# Tuning a minibinder against a flavodoxin-like protein

Our target is a flavodoxin-like domain-containing protein from Actinomycetota. Its site combines a helix that exposes both nonpolar and charged side chains with several neighbouring loops.

Here is the target sequence: MKVLVATGSKYGSTRELGAVIGEVLREDGFEVDVEDACDVLSVTYYDAVVIGSAVYGGLWRRDAAELIRDHLIELRHREVYMFSAGMETVVRPGQRLDEADALATDVGARTHQRFPGALDYDRLNVGEKAIIRALNPPKGDFRDFAAVRKWAGDVSAQLRAVASV

We start from this three-helix minibinder of 67 residues: QSVADIAMKDNEKKLGFDSKELDKKIVDEAKALLQIGYEEFKKKNPEEKDPVILAKKYAQSIVDDMR

This is the structural model for those sequences.
């Protein structure tokens, strides 16, 4: 079973979560490609796709959202898992992700998991600094890699169950 | 109404925060950053002379960049 893990990430913190998911799935015996969402040209090679994005202001990165929109028909015939990583899950619990939730419905995603993200203020451009200042989130790295590994294990278990039915 | 105010209001609507619920120091710092970024954006967009339209274009560019 071949799996794609694709991420929309500007500064790499969400890409690192994707790499960990890929690592867990490879350890469980899946053939896994880990890619930036903007680099994915086709999903037809894969039986399952894990798609994640950084979240800023309740929105997914454009490249991750477009991967779903541009490949919607093909993705509906595959096992799709989604995740969001952002400070909104730390600062504003229950923050609505209306765009991502609509995409999850449209593509028939099995799940849309939320994870805490990381924020390095010094790497932000001036416009991003203004918005992050206004949102006033905790600064730092709040990523929970143990939770990410556990979720990847749940994905692996579900994929094994689908394959045996 | 300053260009920073215009840009912040546009970002509030599109990114779902309310500056009235924020500490005044934080709002002032965010507006100062928006003013700085606006001046750089203005240099890159000399064809647009209307500061209100340009501030709204700048605010949209921030949303686009964060996506």
């Amino acid at each position: 079973m071949k799996v794609l893990v694709a991420t929309g990430s500007k500064y790499g913190s969400t890409r690192e979560l994707g790499a960990v998911i890929g690592e867990v799935l490879r350890e469980d015996g899946f053939e896994v490609d880990v890619e930036d969402a903007c680099d994915v040209l086709s999903v037809t090679y894969y039986d399952a796709v894990v798609i994640g994005s950084a979240v800023y202001g309740g929105l997914w990165r454009r490249d991750a959202a477009e991967l779903i929109r541009d490949h919607l028909i093909e993705l509906r015939h595959r096992e799709v898992y989604m995740f969001s990583a952002g400070m909104e899950t730390v600062v504003r619990p229950g923050q609505r992700l209306d765009e991502a939730d609509a995409l999850a419905t449209d593509v028939g995603a099995r799940t849309h998991q939320r994870f805490p993200g990381a924020l390095d203020y010094d790497r932000l451009n001036v416009g991003e600094k203004a918005i992050i200042r206004a949102l006033n989130p905790p600064k730092g790295d709040f990523r929970d890699f143990a939770a990410v590994r556990k979720w990847a294990g749940d994905v692996s278990a579900q994929l094994r169950a689908v394959a045996s039915v | 109404q300053s260009v920073a105010d215009i840009a912040m209001k546009d970002n509030e609507k599109k990114l779902g925060f309310d500056s009235k619920e924020l500490d005044k120091k934080i709002v002032d710092e965010a507006k100062a950053l928006l003013q700085i970024g606006y001046e750089e954006f203005k240099k890159k967009n000399p064809e647009e002379k209307d500061p209100v339209i340009l501030a709204k274009k700048y605010a949209q560019s921030i949303v686009d960049d964060m996506r």

Every structure and outcome here comes from computational prediction rather than measurement. We compare each variant with its parent, the best design up to that point, and all substitutions are in the binder.

## The first loop and its flanking helices

We begin with Glu21 to Phe, in the binder's first loop, and Ile26 to Asn, in helix 2. Together they are predicted to strengthen binding. Position 21 has no stable target contact in either form, and Asn26 lies against target Arg133 and Asn136 just as isoleucine does. An amide may suit those polar neighbours better, but we cannot divide the credit. Both substitutions carry forward.

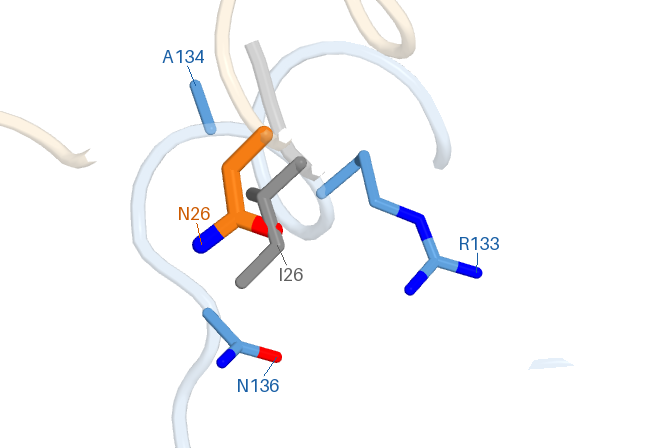
Ile26 to Asn beside target Arg133, Ala134 and Asn136, with the old side chain gray, the new one orange and target residues blue. Here and below, any dashes link polar atoms that lie close in one sampled model; the text follows the consensus of the predictions, so the two can differ.

Next come Leu15 to Val and Leu22 to Glu in that loop, with Asp65 to Glu in helix 3. Predicted affinity decreases. Position 15 moves from target Ile131 to Gly57 and Leu59, while position 22 trades packing on target Ala134 for a salt bridge with Arg92. The longer acid at 65 loses the hydrogen bond to target Asn125. Perhaps the new contacts do not repay these losses.

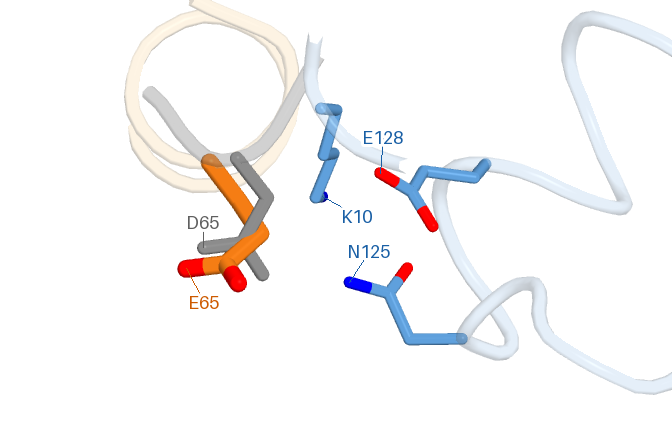
Asp65 to Glu, with target Lys10, Asn125 and Glu128.

Lys14 to Ala, in helix 1, is predicted to diminish binding sharply. The lysine only grazes target Leu59, yet without it the binder cannot be placed reliably. The contacts do not explain this.

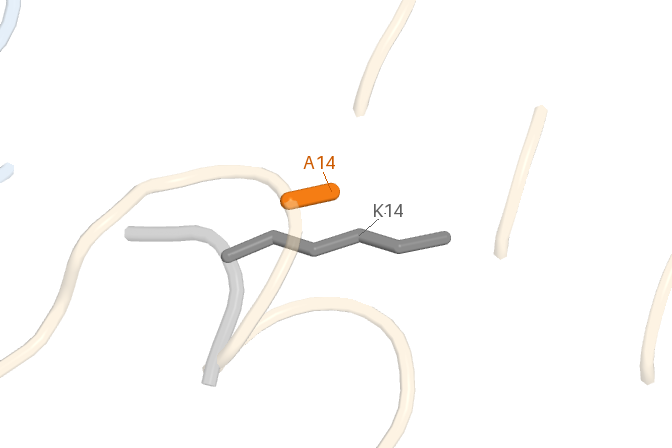
Lys14 to Ala, with no target residue near enough to draw.

Now we combine Ala30 to Lys and Leu33 to Asn in helix 2 with Arg67 to Gln at the C-terminus. Predicted affinity falls steeply, and no dependable complex emerges. In the parent, Ala30 and Leu33 cover the target helix around Ala130, while Arg67 forms a salt bridge with target Glu99. Disturbing either patch could be responsible.

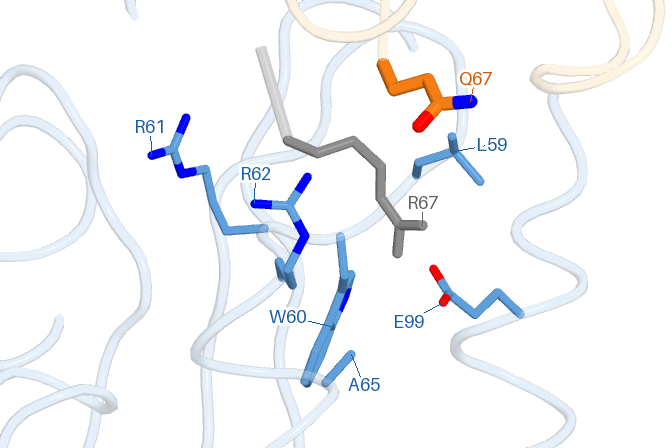
Arg67 to Gln, overlaid on the parent's pose near target Arg61, Arg62 and Glu99.

Our next variant alters each helix: Ala7 to Ile, Glu29 to Asp and Ser61 to Lys. It is predicted to boost binding. Position 7 makes no lasting contact either way, and the shorter acid at 29 keeps its salt bridge with target Arg133. Lys61 now brushes target Asn125, and binder Asp65 gains packing against target Glu128. None of these shifts is an obvious cause, and all three substitutions join the parent.

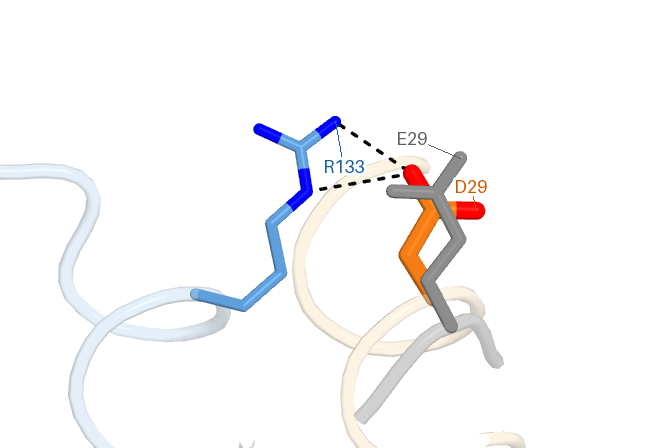
Glu29 to Asp beside target Arg133.

## Around the target helix

With Phe17 to Glu in the first loop, Ala30 to Tyr in helix 2 and Tyr58 to Leu in helix 3, predicted affinity decreases greatly. The parent's Phe17 rests on target Ile131 and Leu135, its Ala30 on target Ala130 and Ala134, and its Tyr58 only skims the surface. The variant's placement is uncertain, but charge on a greasy patch and bulk in a close fit are both plausible costs.

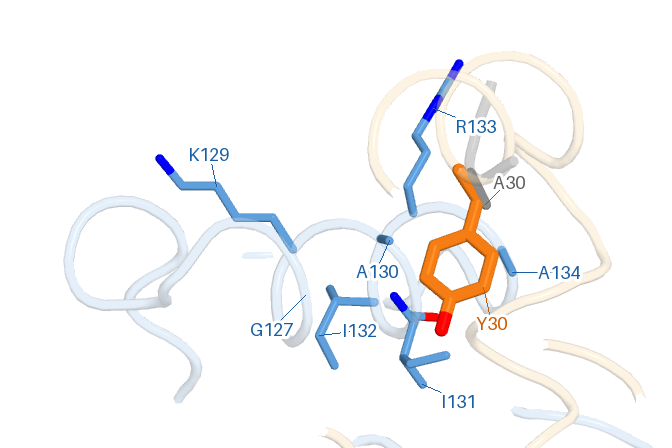
Ala30 to Tyr, overlaid on the parent's pose near target Ala130, Arg133 and Ala134.

Asn11 to Ser, in helix 1, leaves predicted affinity about the same. The shorter serine scarcely reaches target Ile131, which asparagine packs against. Shifts elsewhere may compensate, including a new backbone hydrogen bond between binder Asp23 and target Ala134. Asn11 stays.

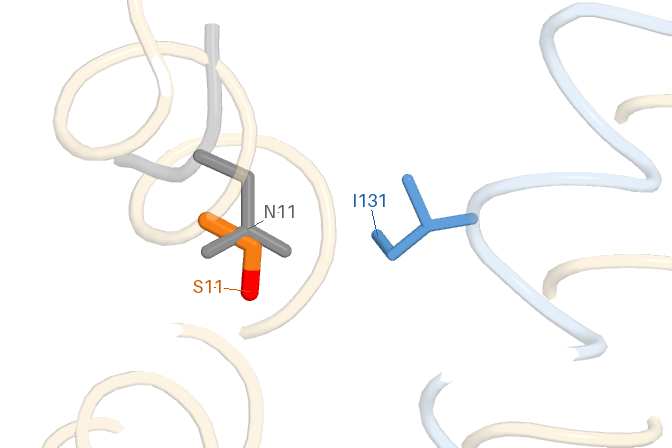
Asn11 to Ser next to target Ile131.

Changing Lys25 to Gln, in helix 2, makes little difference to predicted binding. It removes a positive charge near target Arg133 and adds no steady contact, suggesting that this repulsion costs little. The parent keeps its lysine.

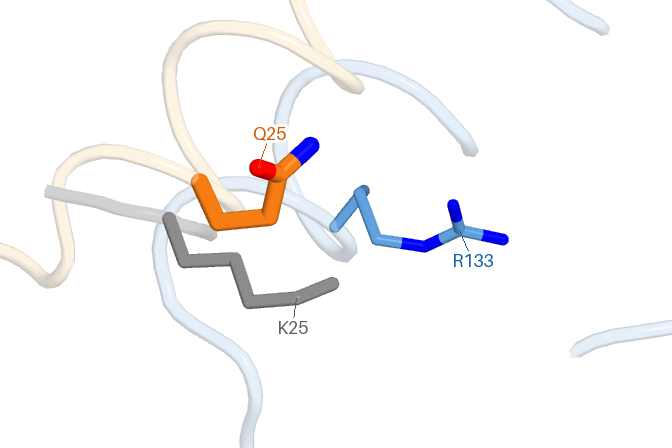
Lys25 to Gln near target Arg133.

Further along helix 2, Ala30 to Arg, Leu33 to Thr and Leu34 to Met are together predicted to weaken binding severely. All three original residues touch target Ala130, and the variant has no trustworthy docked arrangement. As with lysine and tyrosine, arginine may be too large for position 30, although no variant changes that position alone.

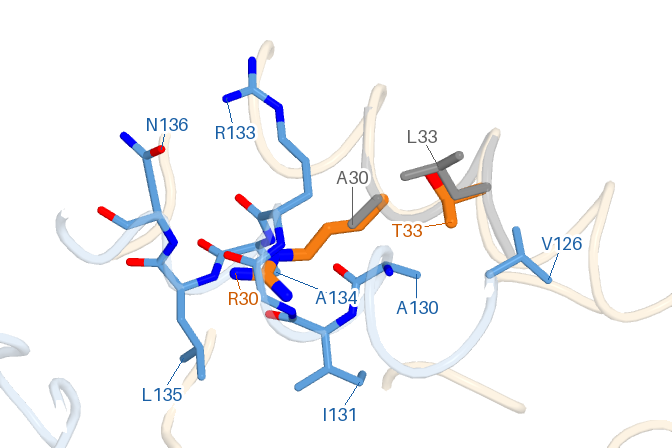
Leu33 to Thr and Ala30 to Arg, overlaid on the parent's pose near target Val126, Ala130 and Ala134.

## The target's loops and the ends of its helix

When we change Asp65 to Lys, predicted affinity decreases. The binder's backbone still bonds to target Lys10 and adds a bond to Arg61, but the hydrogen bond to target Asn125 and the packing on Glu128 disappear. The new positive charge also sits near target Lys10, so repulsion probably adds to the cost.

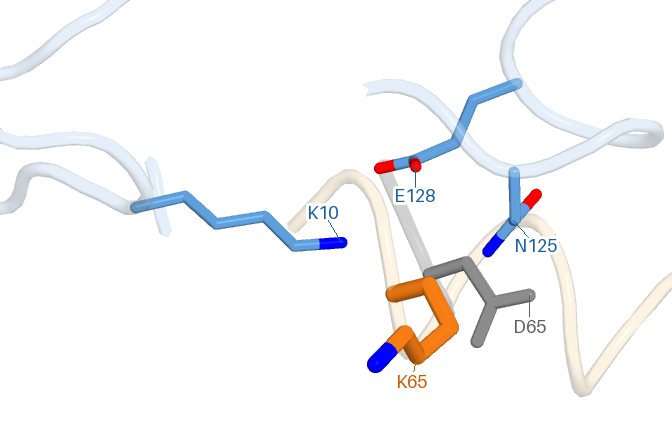
Asp65 to Lys among target Lys10, Asn125 and Glu128.

Asn26 to Arg and Leu33 to Gln in helix 2, plus Met66 to Val in helix 3, are predicted to diminish binding greatly. In the parent, Asn26 hydrogen-bonds to target Arg133, Leu33 covers target Val126 and Ala130, and Met66 reaches target Tyr56, Glu128 and Ile131. Lacking a reliable structure for the variant, we can only suspect charge repulsion and lost nonpolar packing.

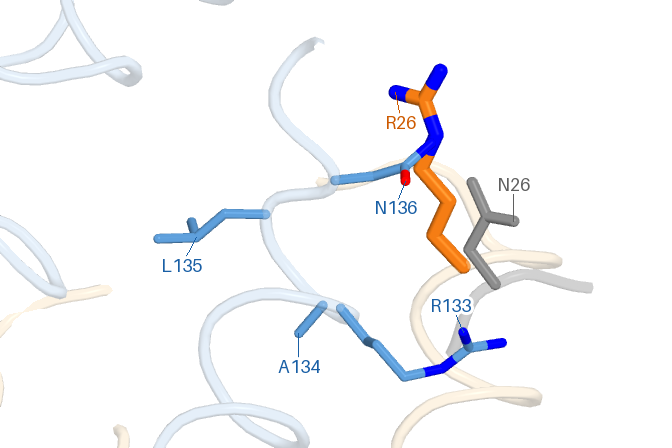
Asn26 to Arg, with target Arg133, Ala134, Leu135 and Asn136.

Back in the first loop, Leu15 to Lys is predicted to strengthen binding greatly. Leucine lies against target Gly57 and Ile131, whereas lysine merely brushes target Leu59. Its neighbours, however, gain hydrogen bonds: binder Asp18 to the backbone of target Gly57, and binder Lys20 to that of target Arg96. A side chain comfortable in water may let the loop settle differently, outweighing some lost packing and Asp18's approach to the like-charged target Asp98. Lys15 carries forward.

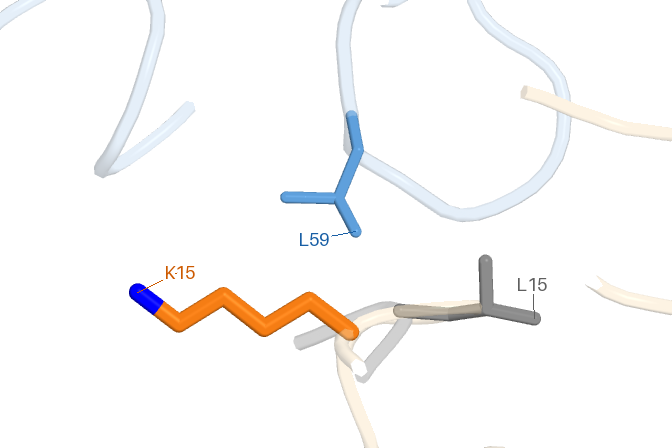
Leu15 to Lys near target Leu59, with the old binder overlaid on the new pose.

Asn26 to Gln adds a single methylene, and predicted affinity drops sharply. Glutamine still touches target Arg133 and Asn136, but the hydrogen bonds just gained by binder Asp18 and Lys20 vanish. The extra length may disturb how the adjoining loop sits.

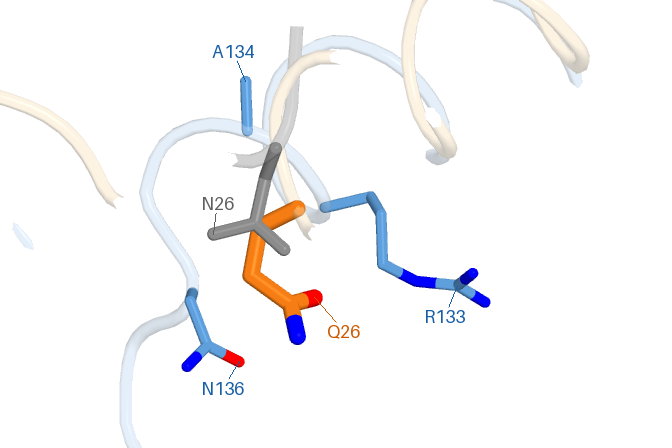
Asn26 to Gln beside target Arg133, Ala134 and Asn136.

## The binder's C-terminal end and first loop

Taken alone, Arg67 to Gln is predicted to weaken binding greatly, leaving the binder's position unresolved. The arginine lies against target Leu59 and Arg62, hydrogen-bonds to the backbone of Trp60 and pairs with Glu99. Shorter, neutral glutamine cannot form that salt bridge, so both reach and charge probably matter.

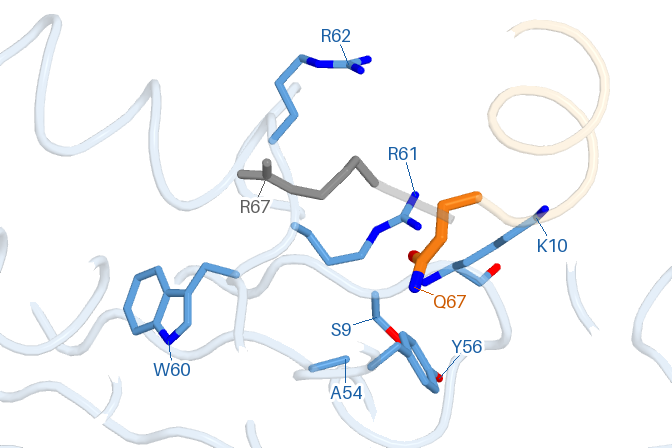
Arg67 to Gln, overlaid on the parent's pose near target Trp60, Arg61 and Arg62.

Pairing Leu22 to Pro with Lys61 to Asp brings a large decrease in predicted affinity, and no convincing fit. The parent's Leu22 rests on target Ala134, while its Lys61 lightly touches target Asn125. Proline might distort the loop, or the charge reversal might unsettle helix 3; we cannot tell which.

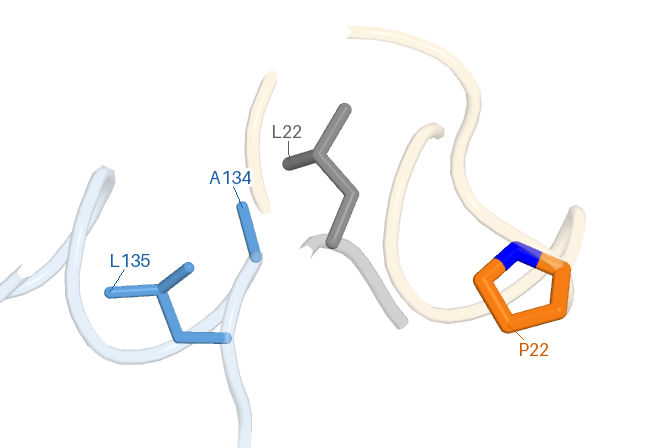
Leu22 to Pro, overlaid on the parent's pose beside target Ala134 and Leu135.

Consider Glu40 to Gln in helix 2, together with Asp65 to Asn and Arg67 to His. This variant is predicted to diminish binding steeply. Position 40 grazes target Val126 either way. Asn65 loses the hydrogen bond to target Asn125, and His67 loses the links to target Trp60 and Glu99. Between them, binder Met66 slips off target Glu128 and Ile132, so the C-terminal changes are the likelier cause.

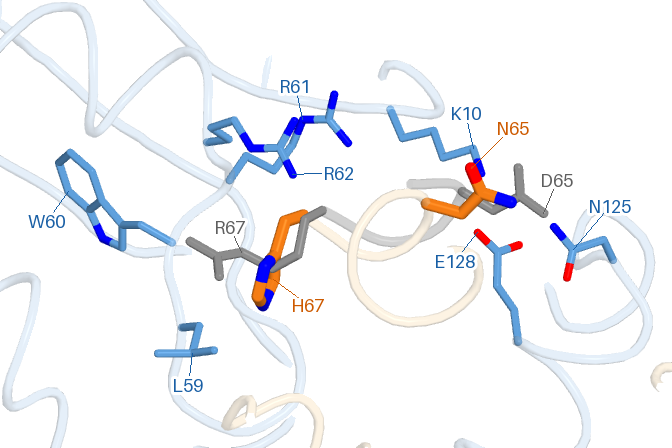
Arg67 to His and Asp65 to Asn, with target Lys10, Leu59, Arg61 and Asn125.

With Asp29 to Glu, Asp65 to Arg and Met66 to Asn, predicted affinity falls a long way, and the complex cannot be modelled with confidence. Position 29, against target Arg133, simply regains its original residue. More plausibly, Arg65 brings positive charge near target Lys10, while polar Asn66 gives up methionine's packing on target Ile131 and Ile132.

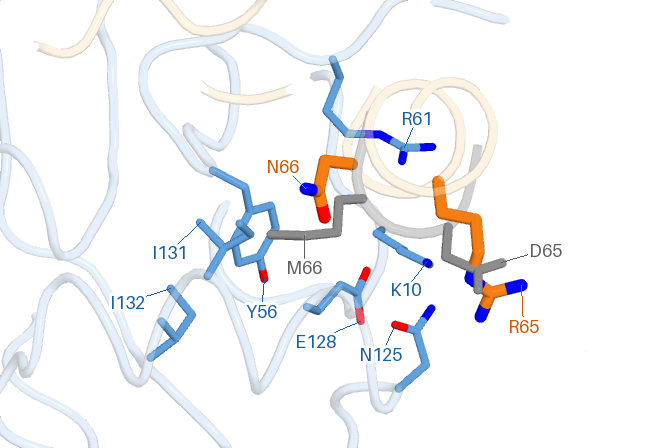
Met66 to Asn and Asp65 to Arg, with target Lys10, Asn125, Ile131 and Ile132.

## The whole interface

Our best design is the Leu15 to Lys variant, which also carries Ala7 to Ile, Glu21 to Phe, Ile26 to Asn, Glu29 to Asp and Ser61 to Lys. Its interface is confidently modelled, and it is predicted to bind far more strongly than the starting design.

Its sequence is: QSVADIIMKDNEKKKGFDSKFLDKKNVDDAKALLQIGYEEFKKKNPEEKDPVILAKKYAQKIVDDMR

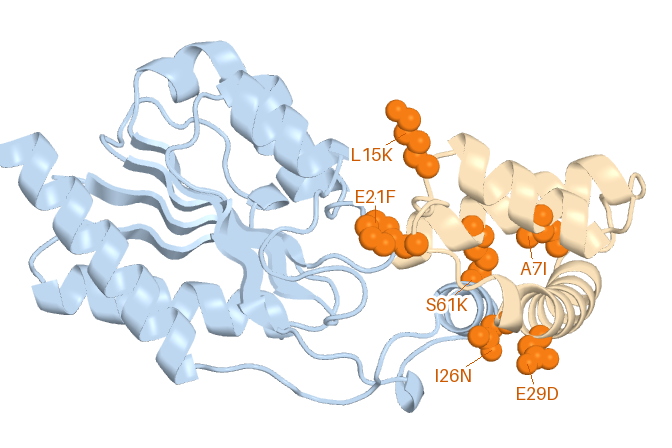
The final complex, with the target pale blue, the binder pale orange and side chains that differ from the start as orange spheres.

So what does this target want? Along its helix, the predictions favor a binder with small Ala30 and nonpolar Phe17, Leu22, Leu33, Leu34 and Met66, though that evidence comes from combined substitutions. At binder position 26, they prefer asparagine to the longer glutamine.

In the binder's first loop, they favor lysine over leucine at 15, with Asp18 and Lys20 bonding to the target backbone and Phe21 now resting on target Val90 and Leu97. Binder Lys14 appears worth keeping despite its slight contact. At the C-terminal end, they favor Asp65, a short acid bonding to target Asn125, and Arg67, a long cation reaching target Glu99.

The predictions argue against positive charge at binder position 65 and shorter, neutral residues at 67, and more tentatively against bulk at 30 or polar replacements on the nonpolar face.